# Design review of a nanobody against acylphosphatase

The target is an acylphosphatase from Apocrita, possibly one domain of a larger protein. The site combines its C-terminal segment with a helix and neighbouring loops.

Target sequence: MQAVDDPLCREPLISVEFEVFGKVQGVYFPKYVKDICLQLKICGWVKNSKTGTILGKMQGPRALVDQMAQWLTSVGSPGSEIHHCEFTNWETVTKQQYQGFMIRF

Starting nanobody (VHH) sequence: EVQLVESGGGLVQPGGSLRLSCAASGGISSGDNMGWFRQAPGKEREFVAAIDLGDGNTAYADSVKGRFTISADNSKNTAYLQMNSLKPEDTAVYYCAKQNDYGDVDWGQGTLVTVSS

A model of the two together, with the target as the first chain:
């Protein structure tokens, strides 16, 4: 697909890793993350970690990544209780490195 | 509850090929992911490949990219792992996994793959 001229297409692409702490497993959290990221055209992955958190990585235009980060911090899936969220390994990337968004094992 | 049954393991020479199958007796849906993991003696179980049954997206461990291909036939409730250019380090018990929309994972009992002269 050819990209159209769009101000968001000219913004730096940002990559960030996230970890969401709280009562966040068993409440469809990864499905909500995947669905929202696909709608926003943010690529990456998300999973339930072995330590009871939600772990993932997302890449996209800064404005959209910031919007998703706010959702991860303040909203979450219905029934979740978010205690806090960490964002690490912020990078500018030249292209999105994942096709779509996938829930990982 | 879903029961996963792997098949297709065996003994193969280096450079050979095998195709693993994983039948999900409880059915699969477009919200599920299917995947393969492996565990060599004395090592932790490691991720090999996964496929999203809704959109067909795949993910692979770096060690198998270009050699292994995951696929699925939703009408047969079956996932496959085509393993080409096999190496002795691919020797392991291979486990099928199915992950639902909740993130819960069901595991099969495993099938042994041995790559040796």

Numbering is sequential along each chain, not an antibody scheme, and residues belong to the binder unless marked as the target's. All structures and effects here come from modelling and remain untested by experiment.

At the start, F37, A50, A97, Q99 and V105 lie against the target's last residue, F105, as does N33. In CDR2, D52 forms a salt bridge with target K34, while D101 and Y102 in CDR3 meet target Y28. This design is the first template, the best so far, on which each mutant is built and against which it is judged.

Mutant 1. With G35M in CDR1 and N57S in CDR2, predicted affinity falls. G35 grazes target F105, and N57 hydrogen-bonds to the backbone of target Q99. The mutant has no reliable pose, but methionine may crowd the phenyl ring, or serine may be too short to keep the bond.

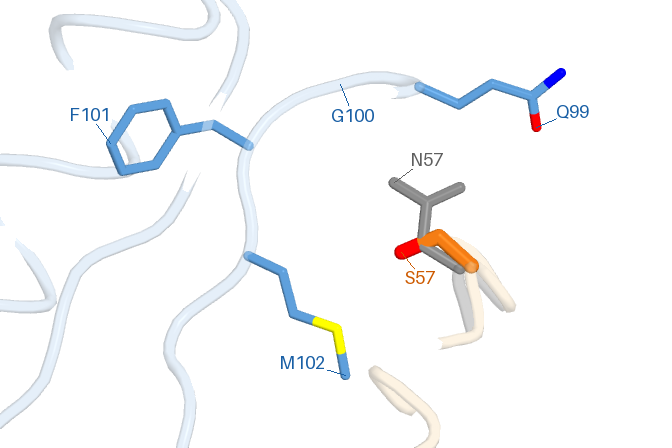
N57S overlaid on the template's pose near target Q99 to M102, with the old side chain gray, the new one orange and target residues blue. These views use one predicted model apiece and draw its polar contacts as dashes; the text counts only contacts that most of the models share.

Mutant 2. G35L and the CDR3 mutation V105I are predicted to weaken binding. Both add bulk beside target F105, and the model cannot place the mutant with confidence. Together with mutant 1, this suggests little room at position 35, though neither isolates it.

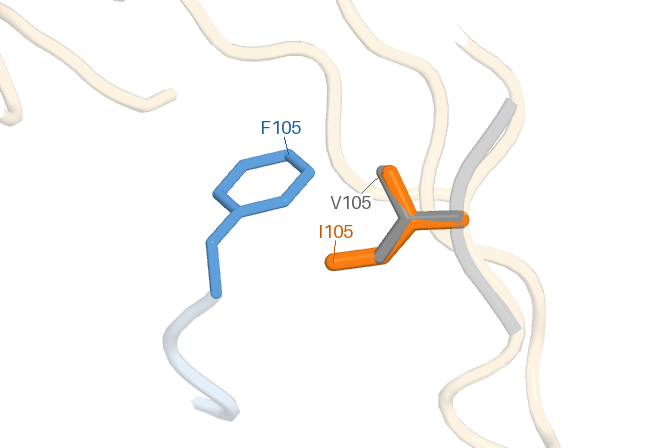
V105I overlaid on the template's pose beside target F105.

Mutant 3. D52E and Y102W leave computed binding about level. They enlarge the acid that pairs with target K34 and the ring that packs against and hydrogen-bonds to target Y28. The pose is uncertain, so whether those contacts survive is unknown.

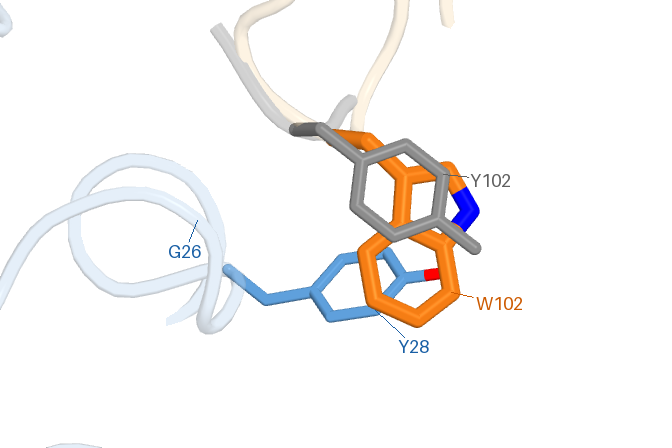
Y102W overlaid on the template's pose near target G26 and Y28.

Mutant 4. For N57E with Q99E, the predicted effect is neutral. Both lose hydrogen bonds to the target backbone, with E57 now lying against target K34 and E99 still against target F105. The binder shifts, breaking N33's bond to the backbone of target I103 and Y102's packing on target Y28. D52 gains a salt bridge with target K31, but D55 nears the like-charged target D35, so gains and losses may cancel.

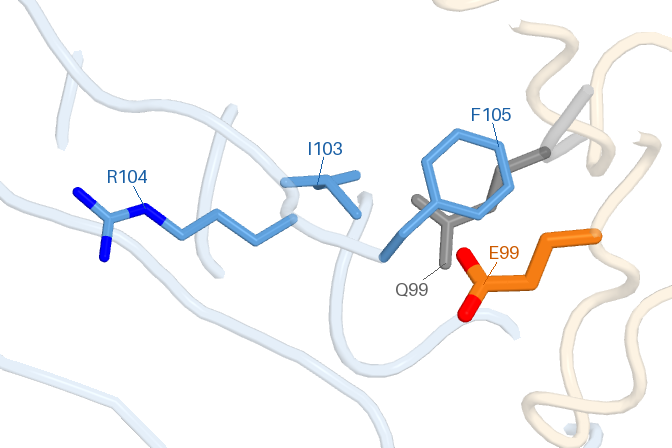
Q99E beside target I103, R104 and F105.

Mutant 5. A59S in CDR2 and G103V in CDR3 make little difference to predicted affinity. Position 59 stays at the fringe of target M102. Valine packs against target P30, where glycine only brushed target N48, but D101 loses its packing on target Y28, perhaps an even trade.

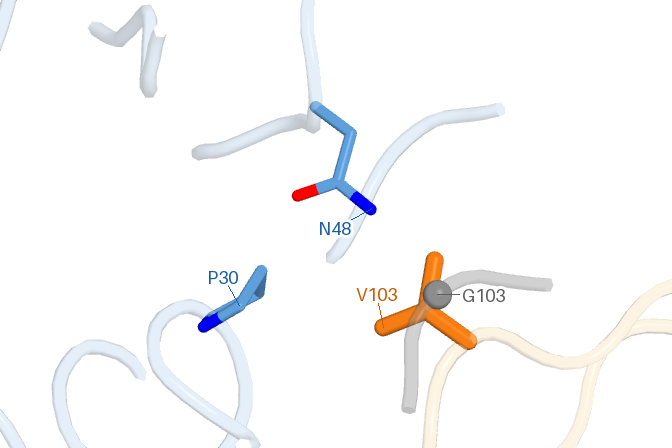
G103V with target P30 and N48.

Mutant 6. A97G with Y102M, both in CDR3, ties with the template in the prediction. Glycine gives up most of the contact with target F105. Methionine loses the hydrogen bond to target Y28 but packs against it and target G26, while its backbone bonds to target N48. A flexible nonpolar chain seems able to stand in for the tyrosine.

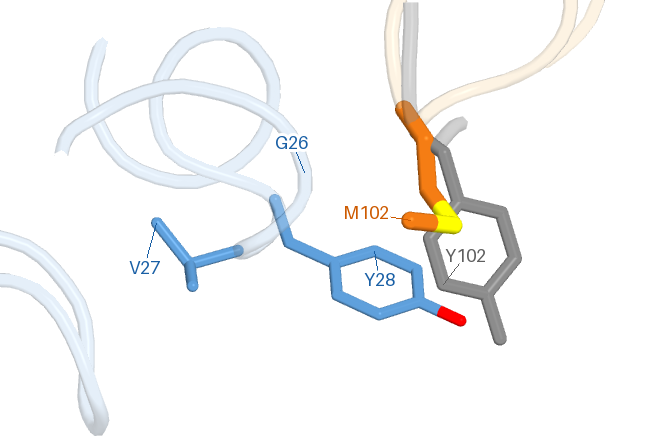
Y102M beside target G26, V27 and Y28.

Mutant 7. N57R with Y102L comes out ahead in the prediction and becomes the template. Arginine trades asparagine's backbone bond for light contact with target L38 and Q99 to M102, and A59 now packs against target M102. Leucine covers target G26 and Y28 without tyrosine's hydrogen bond. Broader nonpolar contact may explain the gain, but neither mutation can be credited alone.

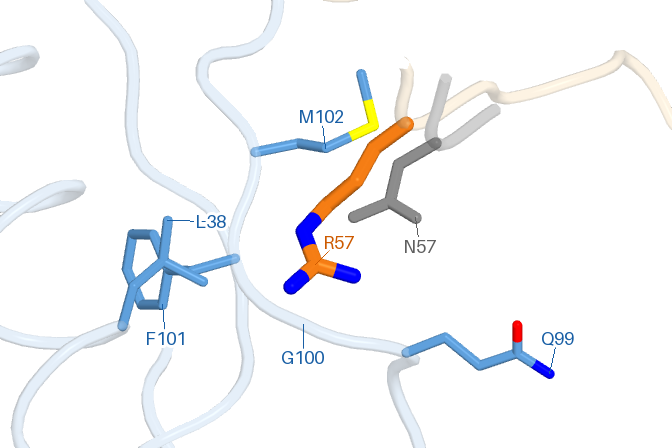
N57R near target L38 and Q99 to M102.

Mutant 8. Computed binding holds steady with R57L and L102F. L57 packs more closely than arginine along target Q99 to M102, while F102 keeps target Y28 but loses target G26. Position 57 apparently does not require a positive charge.

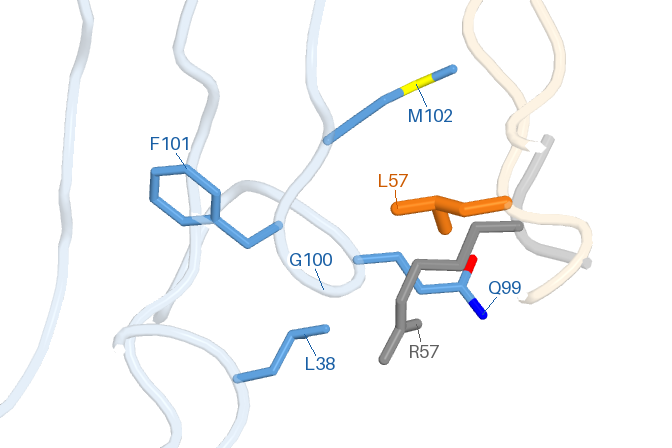
R57L near target L38 and Q99 to M102.

Mutant 9. The predicted effect of R57D with Q99R is negative. R99 keeps the contact with target F105, adds target I103 and hydrogen-bonds to the backbone of target R104. The short aspartate only skims target G100 to M102. An acid may suit that uncharged stretch poorly, or R99 may pay for approaching target K47 and R104.

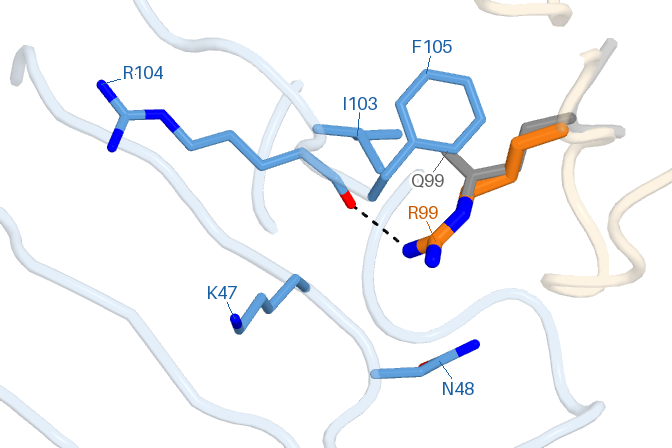
Q99R among target K47, N48, I103, R104 and F105.

Mutant 10. When N33R in CDR1 is paired with Q99R, predicted affinity falls sharply. In the template both positions touch target F105, and N33 bonds to the backbone of target I103. No dependable pose emerges, but two long, positive side chains so close together could crowd and repel each other.

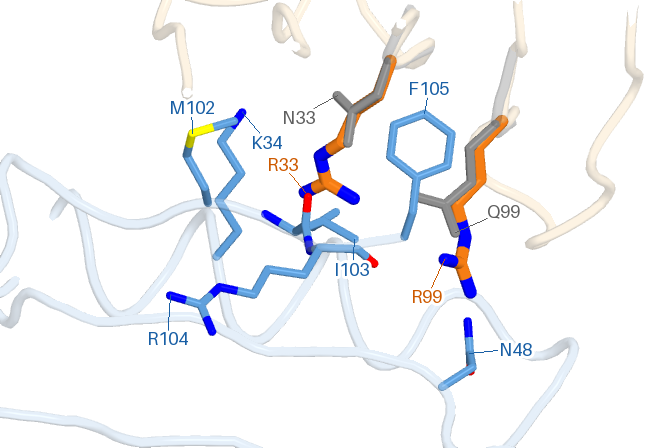
N33R and Q99R overlaid on the template's pose near target K34, N48 and M102 to F105.

Mutant 11. A50V in CDR2 and V105E are predicted to strengthen binding, and both pass into the template. V50 keeps alanine's contact with target F105 and also reaches target M102, which A59 releases. E105 still lies against target F105. Valine plausibly fills space between two nonpolar side chains, and the acid may suit a site rich in basic residues, although it forms no salt bridge.

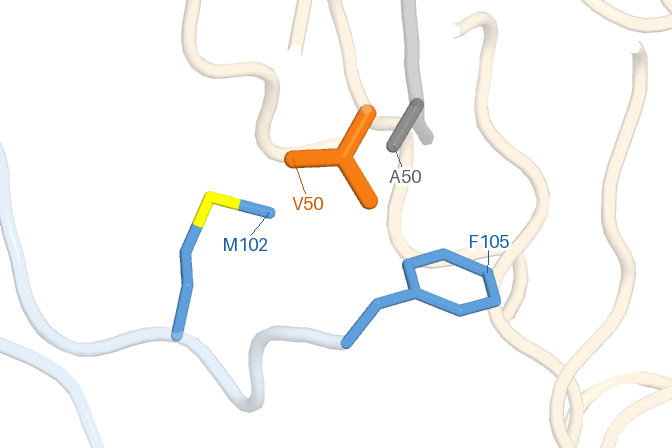
A50V with target M102 and F105.

Mutant 12. With R57D and L102Y, computed binding goes down steeply. D57 gains a salt bridge with target K34 but gives up R57's packing on target M102, which A59 touches again. Tyrosine keeps target G26 and loses target Y28. The new ion pair apparently cannot make up for the lost packing.

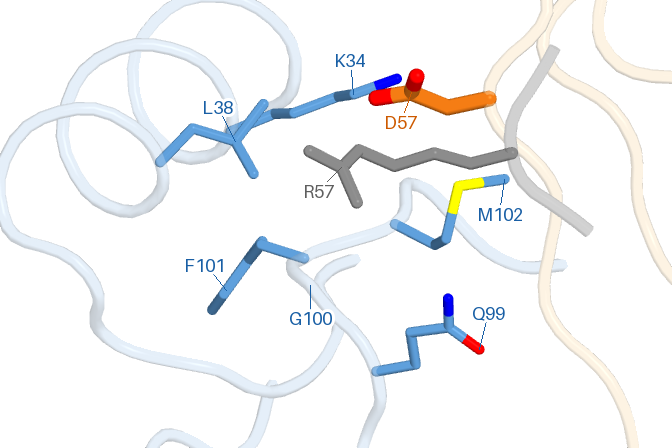
R57D near target K34, L38 and Q99 to M102.

Mutant 13. D55G and T58Y, both in CDR2, come out far behind in the prediction. Glycine removes an acid that pairs with target K34 in the template, and tyrosine adds bulk at the edge of target M102. Without a trustworthy pose, the cause stays open.

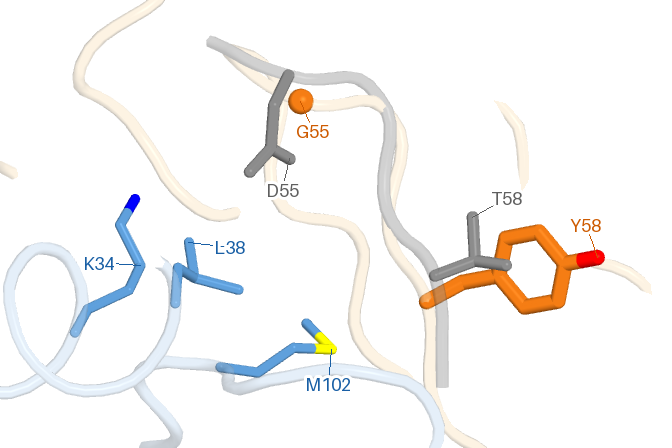
D55G and T58Y near target K34, L38 and M102.

Mutant 14. Predicted affinity falls with M34R in CDR1 and T58E. Their glancing contacts with target F105 and M102, respectively, persist, and D101 even gains packing on target K31, so the contacts do not explain the loss. Position 34 usually points into a nanobody's core, where arginine would be disruptive.

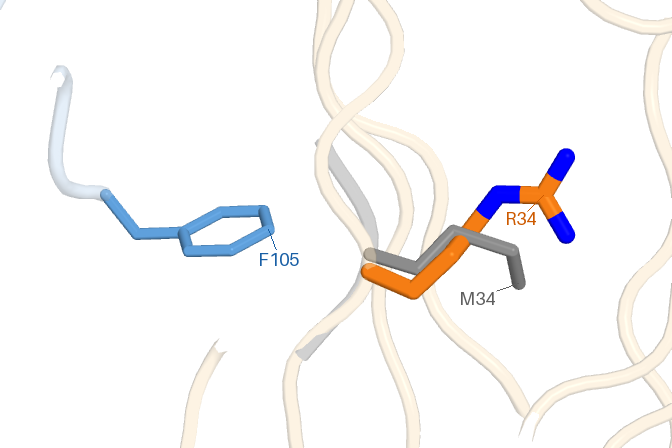
M34R near target F105.

Mutant 15. I51V in CDR2 and L102K have a negative predicted effect. Valine loses a faint contact with target M102, and lysine keeps target Y28 but not target G26. A charged tip may suit this patch less well than leucine's branched, nonpolar end.

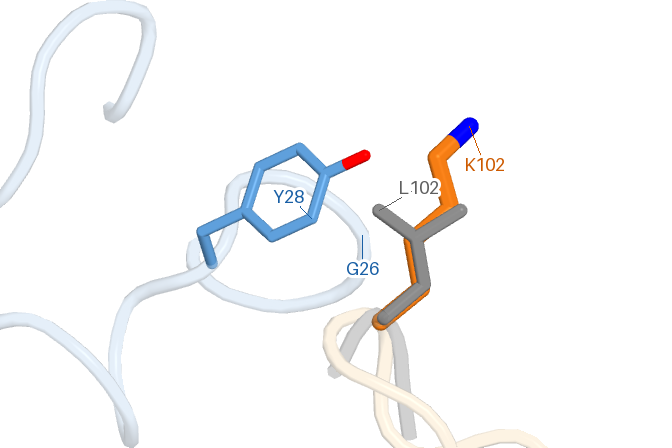
L102K beside target G26 and Y28.

Mutant 16. I28T in CDR1 and Q99A are predicted to weaken binding greatly. Position 28 makes no lasting contact either way. Alanine still touches target F105 but cannot make glutamine's bond to the backbone of target R104, and the binder shifts, breaking D55's salt bridge with target K34. Since E99 was tolerated without that bond in mutant 4, side-chain length may matter here, though I28T could also alter its loop.

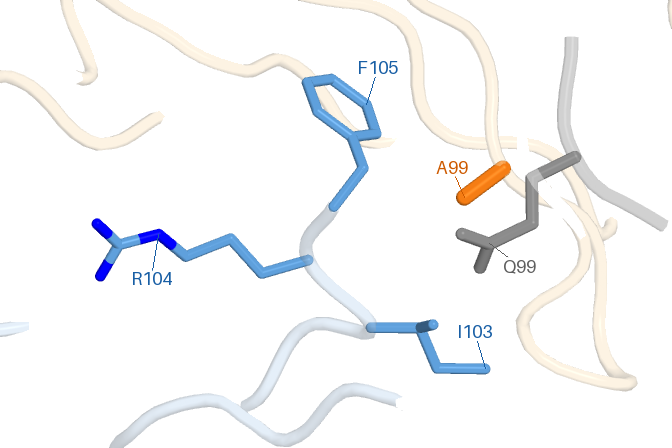
Q99A beside target I103, R104 and F105.

Mutant 17. A59P with D101K sends computed binding far down. A59 borders target M102 and R104, and D101 rests against target Y28. The pose is unresolved, but proline could distort its strand, and lysine reverses a charge near target K31.

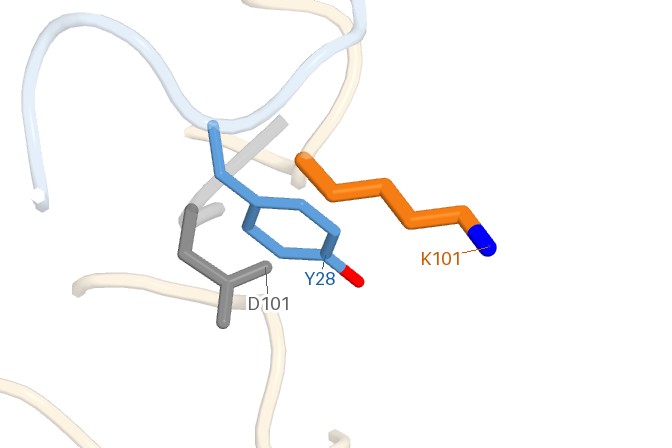
D101K overlaid or placed beside target Y28.

Mutant 18. With N33R and T58G, predicted affinity rises sharply, giving a new template. R33 exchanges the bond to the backbone of target I103 for packing on target I103 and F105. G58 remains marginal to target M102, yet its neighbours engage: R57 bonds to the backbone of target Q99, and A59 packs against target M102. D101 gains target K31, while D55 loses its salt bridge with target K34. Glycine may let CDR2 settle closer, and the contrast with mutant 10 suggests that R33 depends on its surroundings, perhaps on keeping Q99.

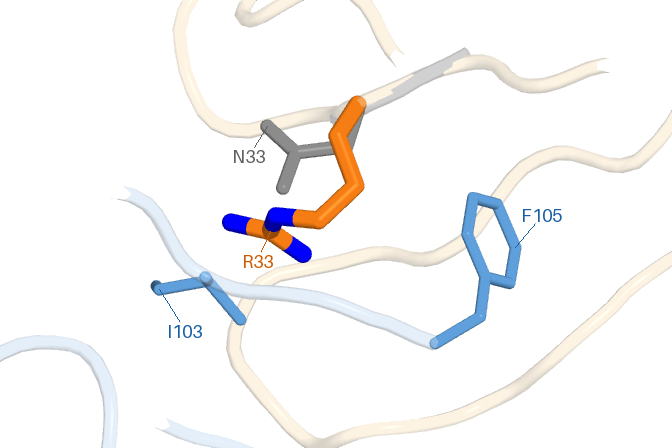
N33R with target I103 and F105.

Mutant 18 is the best design overall, carrying N33R, A50V, N57R, T58G, Y102L and V105E. Its predicted binding is far stronger than the starting design's, and its interface is modelled with confidence.

Final sequence: EVQLVESGGGLVQPGGSLRLSCAASGGISSGDRMGWFRQAPGKEREFVAVIDLGDGRGAYADSVKGRFTISADNSKNTAYLQMNSLKPEDTAVYYCAKQNDLGDEDWGQGTLVTVSS

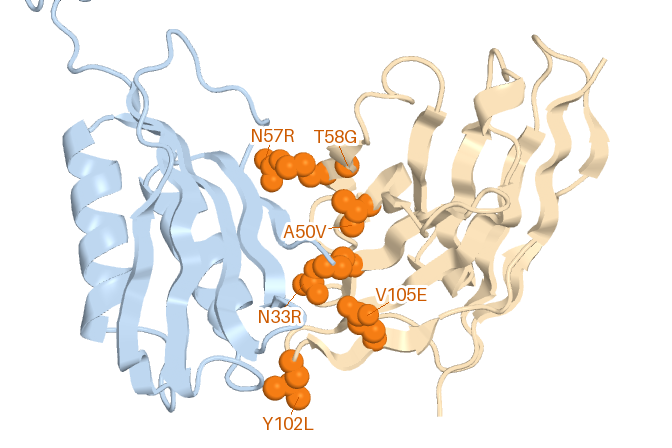
The final complex, with the target pale blue, the binder pale orange and side chains that differ from the start as orange spheres.

The predictions favor a binder that encloses target F105, here with R33, F37, V50, A97, Q99 and E105. That means modest nonpolar residues at 50 and 97, the aromatic at 37, and long side chains at 33 and 99 that can lie along the target. Target G100 and M102 are covered by R57 and A59, with glycine between them and leucine a tolerated alternative at 57. Target G26 and Y28 suit leucine at 102, and the acids D52 and D101 sit by target K34 and K31.

The predictions argue against bulk at 35, aspartate at 57, arginine at both 33 and 99, alanine at 99, proline at 59, and positive charge at 34, 101 or 102. Every mutation was tried with a partner, so these preferences are inferences. Overall, modelled binding appears to reward packing around the target's C-terminal residues more reliably than an extra salt bridge.